Engineer: A tyrosine sits in a loop beside the target's helices, at the site this minibinder covers. The target is an NAD/GMP synthase domain-containing protein: MSDTFKKYDGVVDRLSKKIGYSQSRVPGFIIGLSGTDSIVAFDALYSAMQNHWREERMLGIHYVDRVDKSNGSFDTIAIPWMREKYPKATFLVAEPLGGNHDQQRWADLHSRALHTFHADGGRSPLPPEETYWIAGAMNATEAALGKYTILANAVSIQPIRSLWKAEVLEISEKLGVPAKIIANSRIPDCLCGRDDLAAENIELIDDILRARYDPTQHDVVLLKKLLEYVRINQEDNGFRTRIPYRV

The 66-residue binder starts as: MDFFFFFKNMSPQDQLRGYRQALLQLKPMAEKAKDPQERRRLRIQIVRVGLKILDVREDDLRRRLH

A model of the two together, with the target as the first chain:
Amino acid sequence: MSDTFKKYDGVVDRLSKKIGYSQSRVPGFIIGLSGTDSIVAFDALYSAMQNHWREERMLGIHYVDRVDKSNGSFDTIAIPWMREKYPKATFLVAEPLGGNHDQQRWADLHSRALHTFHADGGRSPLPPEETYWIAGAMNATEAALGKYTILANAVSIQPIRSLWKAEVLEISEKLGVPAKIIANSRIPDCLCGRDDLAAENIELIDDILRARYDPTQHDVVLLKKLLEYVRINQEDNGFRTRIPYRV
Amino acid sequence: MDFFFFFKNMSPQDQLRGYRQALLQLKPMAEKAKDPQERRRLRIQIVRVGLKILDVREDDLRRRLH
Repeated sequence: MSDTFKKYDGVVDRLSKKIGYSQSRVPGFIIGLSGTDSIVAFDALYSAMQNHWREERMLGIHYVDRVDKSNGSFDTIAIPWMREKYPKATFLVAEPLGGNHDQQRWADLHSRALHTFHADGGRSPLPPEETYWIAGAMNATEAALGKYTILANAVSIQPIRSLWKAEVLEISEKLGVPAKIIANSRIPDCLCGRDDLAAENIELIDDILRARYDPTQHDVVLLKKLLEYVRINQEDNGFRTRIPYRV
Repeated sequence: MDFFFFFKNMSPQDQLRGYRQALLQLKPMAEKAKDPQERRRLRIQIVRVGLKILDVREDDLRRRLH
């Protein structure tokens, strides 16, 4: 068994223990499904919930985004695959939301977690007495680069926060995530266009972030560009590791 | 601060050796750091030392092409 899968087992075990703090208070979990990271986060939580016979309390929601082409196959490929793999969980495909897609998606997740207004007219499949925690899908790479919005941290739990992006991709392949969905996750998420080279070299980016690279072993031009990419992101986004500020 | 300035007056080979020794010291410090902000600071310094090593490597490549 690879070190990545041993690490993943450890992640599931720690989630299981955290969830099992009180059997009478084990919550349901709601998670937005948009790509490979969110699928792996879902798998970790579903597996942890199975240890408590509570996996039916899992709710996954995909929000259709007509602008972001990377999600074009998620509702037709990933959701059916997930329904088959996680038969006790509930999966919804929500219609496109008005306004800013990311903001509206998070607003709807929080609304459903509180059993308040739903964009689909109250079609939440979970009983109103269920307590929902919101799960995020942030990985260690995003956290280290500071490449996340404040909204992405407005969650109850980050199941895969200790997993680097290369590890998430490796796990997703082992889980049998459809190849097209995994391929979409390797396309840059950022609108700025600077992420292309980093996405193509995600294993080396992770090694740089973990201080596990050898600066004498790689192509000088490539490694310099990747080190500058990491440096710039660490400098520009470092404030995100310190907020909210204490005064 | 004087770390990078001190190495500037050495030969390229001595600079590279100094920077590699700095990595050998910094990497274990980052691994052992318990404070997340100190660990982050050390990892940023490791990236900066790496960039200095690449400056030396680039100069060496230019000499060989000449």

Analyst: Its second and third helices face that site. Every structure and outcome here is computed, not measured. Residues numbered up to 66 are the binder's, and higher numbers are the target's.

Engineer: Arg40 hydrogen-bonds to the backbone of Ala144 and Gln234 and rests on Thr241. Briefly: R40K and binding?

Analyst: Predicted to impair it. Lysine only grazes Gly238 and Thr241, and Gln37 loses its bonds to Thr241. Charge alone apparently cannot replace arginine's reach and multiple hydrogen-bond donors.

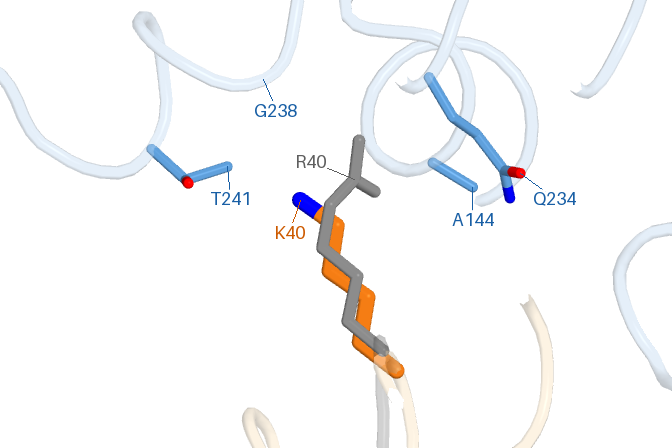
R40K near Ala144, Gln234 and Thr241, with the old side chain gray, the new one orange and target residues blue. Each close-up shows one of several predicted models, with close polar atoms joined by dashes; a bond that most other predictions lack is treated as absent in the text.

Engineer: Leu54 lies against Leu223, Lys224 and Leu227. Is the L54V candidate a stronger binder than the parent sequence?

Analyst: Yes, stronger in the prediction, so L54V is kept. Valine meets Val220, Leu223 and Lys224, and Arg57 gains a bond to the Gln217 backbone. The shorter side chain may let the helix settle closer.

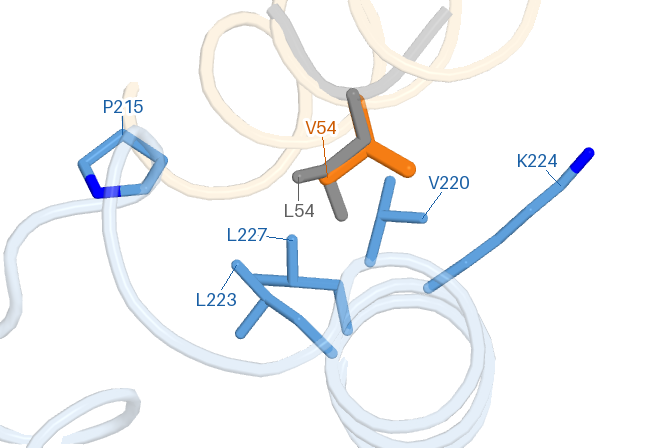
L54V beside Val220, Leu223, Lys224 and Leu227.

Engineer: Arg43 skims Leu209, Arg210 and Ala211, Val47 contacts Leu227 and Arg231, and Arg64 has no steady partner. Are R43E, V47F and R64E likely to hurt the interaction?

Analyst: Yes, they likely hurt it. Phe47 adds Ile208 and Val230, Glu43 touches Ala211, and Glu64 stays free, but Arg40 loses Ala144 and Thr241. That loss may outweigh the added packing.

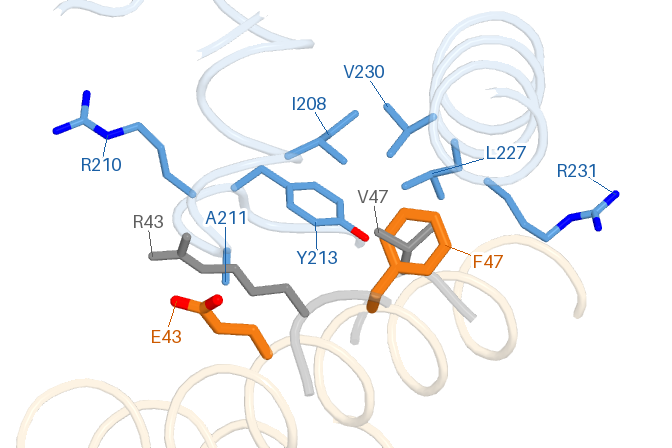
V47F and R43E near Ile208, Ala211, Leu227 and Arg231.

Engineer: Val54 sits against Val220, Leu223 and Lys224, Arg57 bonds to the backbone of Pro215, Gln217 and His218, and Glu58 pairs with Lys224. What do V54F, R57M and E58D do to binding?

Analyst: They are predicted to impair it severely, leaving no reliable placement. Methionine cannot make arginine's hydrogen bonds, and phenylalanine may crowd position 54, but the effects cannot be separated.

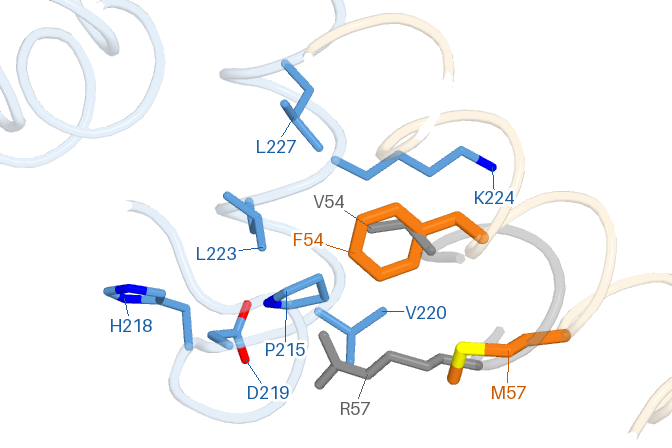
V54F and R57M near Pro215, His218, Val220 and Leu223.

Engineer: Arg20 brushes Thr216, while Asp55 and Glu58 form salt bridges with Lys224. Does a candidate with R20K, D55G and E58Q bind more strongly?

Analyst: Yes, as modelled, and all three join the parent sequence. Lys20 rests on Thr216, Gln58 hydrogen-bonds to Lys224, and Gly55 has no lasting contact. The salt bridges seem dispensable, though the source of the gain is unclear.

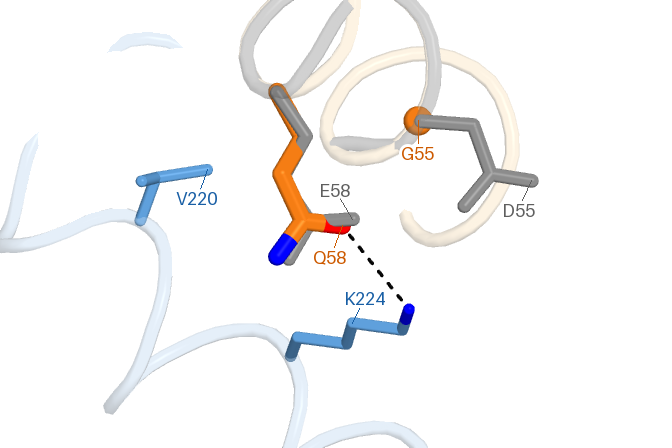
E58Q and D55G near Val220 and Lys224.

Engineer: Leu23 and Ile53 flank Pro215, and Arg40 holds Ala144, Gln234 and Thr241. Would L23I, R40E and I53V harm the interaction?

Analyst: Yes, harm is predicted. Ile23 and Val53 keep Pro215, and Glu40 pairs with Arg242. However, Arg40's backbone bonds vanish, as does Lys27's bond to Tyr213, and the new pairing probably cannot compensate.

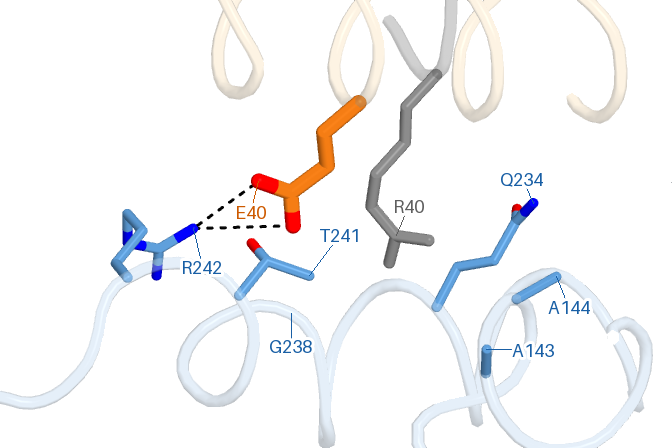
R40E near Ala144, Gln234, Thr241 and Arg242.

Engineer: Leu16 has no steady partner, and Arg43 skims Leu209 through Ala211. Briefly: L16Y with R43E?

Analyst: A large predicted loss of binding. Tyr16 just reaches Thr216, Glu43 grazes Gln234, and Ile46 stops packing against Tyr213. These small shifts hardly explain the drop. R43E appears in both this loss and an earlier one, but never alone.

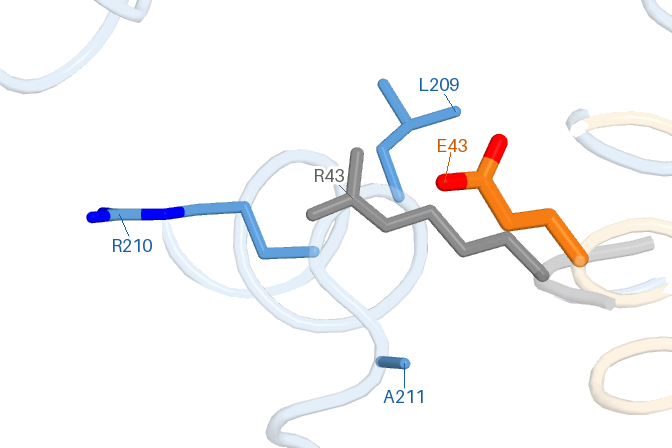
R43E beside Leu209, Arg210 and Ala211.

Engineer: Ile46 lies on Ala211 and Tyr213, with a backbone bond to the tyrosine, and Arg40 holds its same partners. Is the candidate with R40M and I46E stronger?

Analyst: No, it is predicted to be weaker. Met40 touches Gln234 and Thr241 without hydrogen bonds, Glu46 keeps only Ala211, and Lys27 lets go of Tyr213. Weakening either patch could account for it.

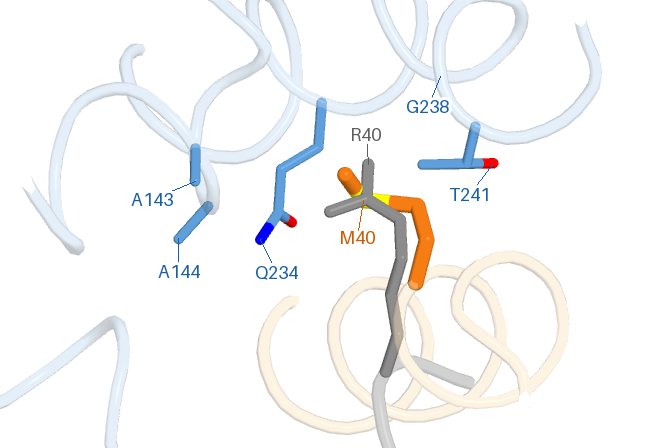
R40M near Ala144, Gln234 and Thr241.

Engineer: Lys20 rests on Thr216, and Leu61 brushes Val220. Are K20S and L61V likely to hurt?

Analyst: No, the interaction probably stays the same, and neither is kept. Ser20 hardly reaches Thr216 and Val61 has no steady contact, which suggests both positions are peripheral.

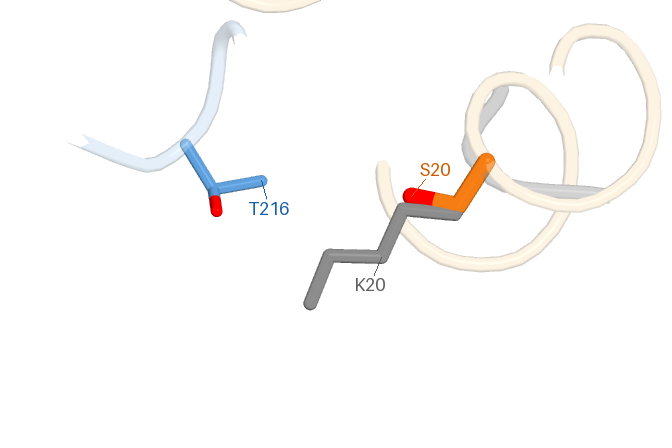
K20S beside Thr216.

Engineer: Gln37 hydrogen-bonds to the Thr241 backbone. Briefly: Q37N and binding?

Analyst: Essentially no predicted effect, so Gln37 stays. The shorter asparagine loses the bond, which therefore seems to contribute little.

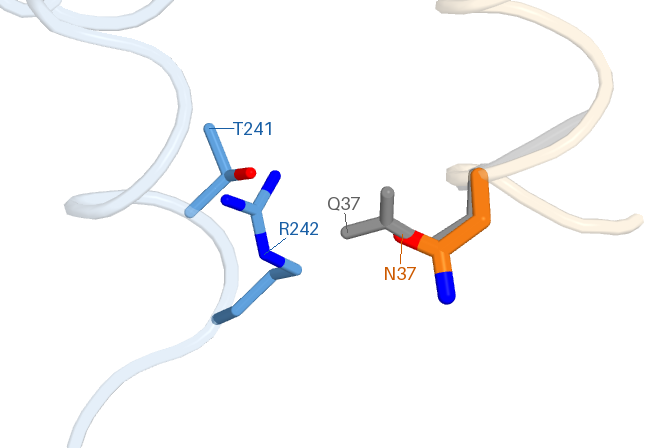
Q37N near Thr241 and Arg242.

Engineer: Leu23 touches Pro215, and Ile46 sits on Ala211 and Tyr213. Do L23M and I46V make a stronger binder than the parent sequence?

Analyst: Yes, stronger by prediction, and both carry forward. Each keeps its contacts. Glu31 gains a salt bridge to Arg212, Arg43 settles on Arg210 and Val54 reaches Leu227, while Arg48 loses Glu235. The pair may seat the loop more snugly.

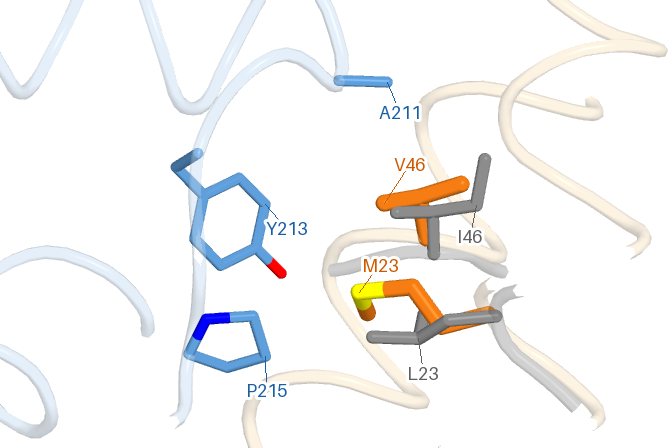
I46V and L23M against Ala211, Tyr213 and Pro215.

Engineer: Gly50 lies just within reach of Tyr213, Pro215 and Leu227, and Arg57 bonds to the loop backbone. Would G50A with R57E damage the interaction?

Analyst: Yes, the predicted damage is severe, with no dependable bound arrangement. Glutamate cannot donate hydrogen bonds to backbone carbonyls, and alanine may crowd a tight spot. Either could be responsible.

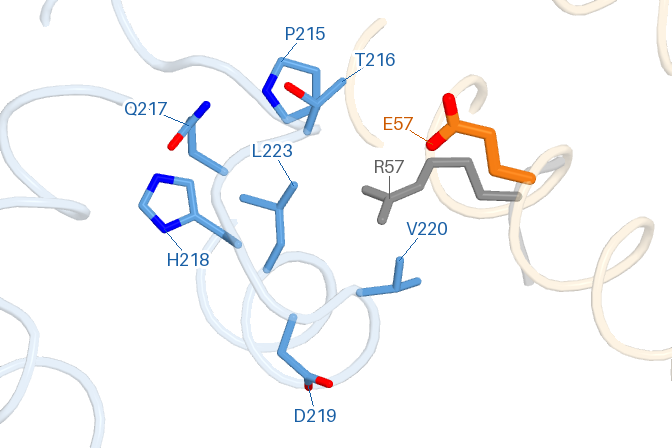
R57E beside Pro215, Gln217, His218 and Val220.

Engineer: Lys20 touches Thr216, Arg40 holds Ala144 and Thr241, and Leu51 lies across Leu227, Glu228 and Arg231. What do K20H, R40L and L51D do?

Analyst: They sharply impair predicted binding. His20 grazes Thr216, Leu40 keeps only Thr241, and Asp51 trades its packing for a salt bridge with Lys224, which Gln58 releases. Putting charge on that nonpolar patch probably compounds the loss of Arg40.

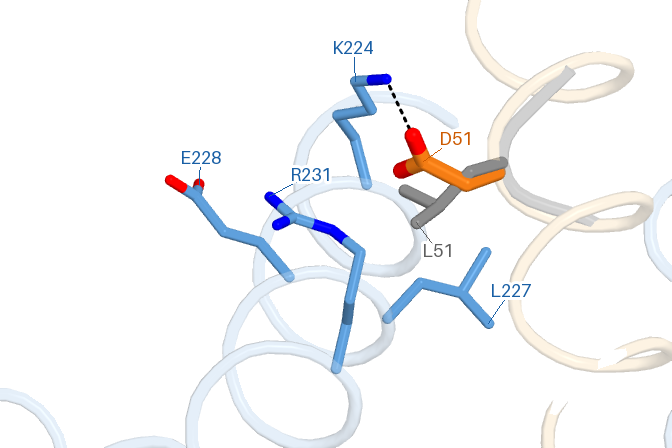
L51D near Lys224, Leu227, Glu228 and Arg231.

Engineer: Val47 meets Val230 and Arg231, Ile53 meets Pro215, and Gln58 bonds to Lys224. Is a candidate with V47L, I53F and Q58M stronger?

Analyst: No, it is computed to be weaker. Leu47 adds Leu227, Phe53 adds Thr216, and Met58 shifts to Val220 and Val221. Meanwhile Arg40, Ile44 and Val46 lose packing, so the added bulk may disturb the helix's fit.

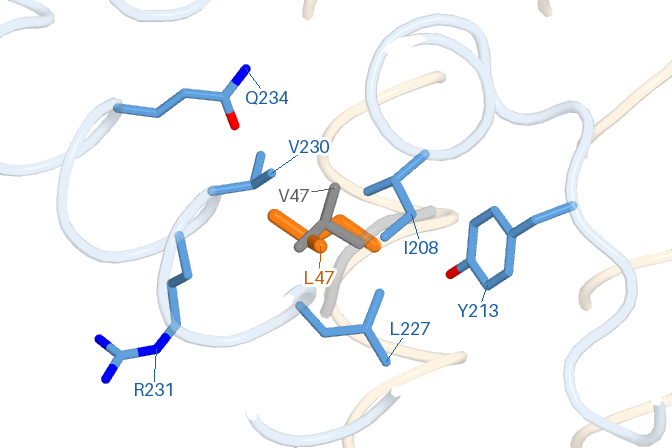
V47L among Ile208, Leu227, Val230 and Arg231.

Engineer: Lys27 hydrogen-bonds to the Tyr213 backbone. Is K27E likely to hurt?

Analyst: Yes, very much so in the prediction, and no trustworthy pose remains. This lone substitution removes a hydrogen-bond donor and plausibly puts negative charge near Asp214.

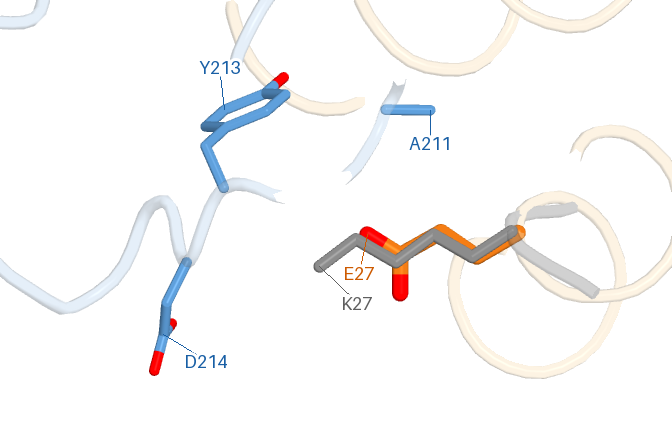
K27E laid onto the parent sequence's pose, near Ala211, Tyr213 and Asp214.

Engineer: Gln37 bonds to Thr241, and Arg40 holds Ala144 and Thr241. Briefly: Q37I with Q37's neighbor changed by R40I?

Analyst: Predicted to impair binding. Neither isoleucine keeps a steady contact, and Val54 loses Leu227. Since Q37N loses its bond harmlessly, R40I is the likelier cause.

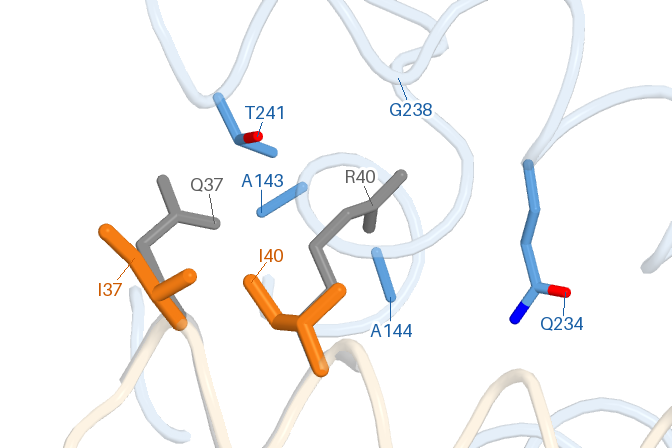
R40I and Q37I near Ala144, Gln234 and Thr241.

Engineer: Which design ranks best overall?

Analyst: The one carrying R20K, L23M, I46V, L54V, D55G and E58Q, with a confidently modelled interface and far better predicted binding than the start: MDFFFFFKNMSPQDQLRGYKQAMLQLKPMAEKAKDPQERRRLRIQVVRVGLKIVGVRQDDLRRRLH

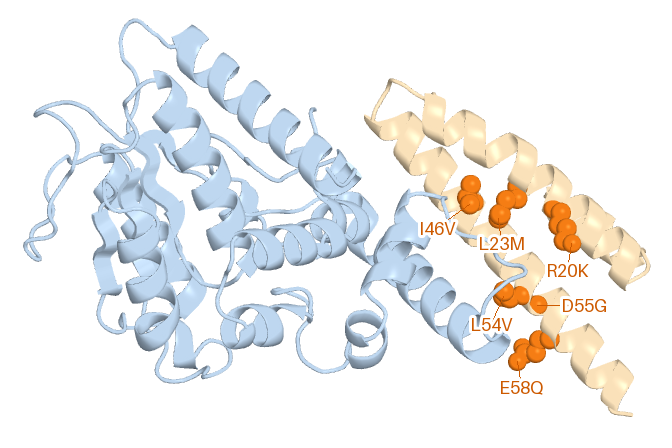
The final complex, with the target pale blue, the binder pale orange and side chains differing from the start as orange spheres.

Engineer: So what does this target want from a binder?

Analyst: The predictions favor long, positively charged donors aimed at its backbone: Lys27 at Tyr213, Arg40 at Ala144, and Arg57 at Pro215, Gln217 and His218. Single substitutions support the first two, while Arg57 is only ever changed alongside others.

Between them, the predictions favor modest nonpolar side chains: Val46 on Tyr213, Met23 and Ile53 around Pro215, and Val47, Leu51 and Val54 along the target helix from Leu223 to Arg231. A neutral Gln58 suffices at Lys224, and positions 20, 37 and 61 look tolerant.

They disfavor glutamate at 27 and even lysine at 40. On the weaker evidence of combined substitutions, they also disfavor acids at 43, 46, 51 and 57, and extra bulk at 47, 50, 53 and 54.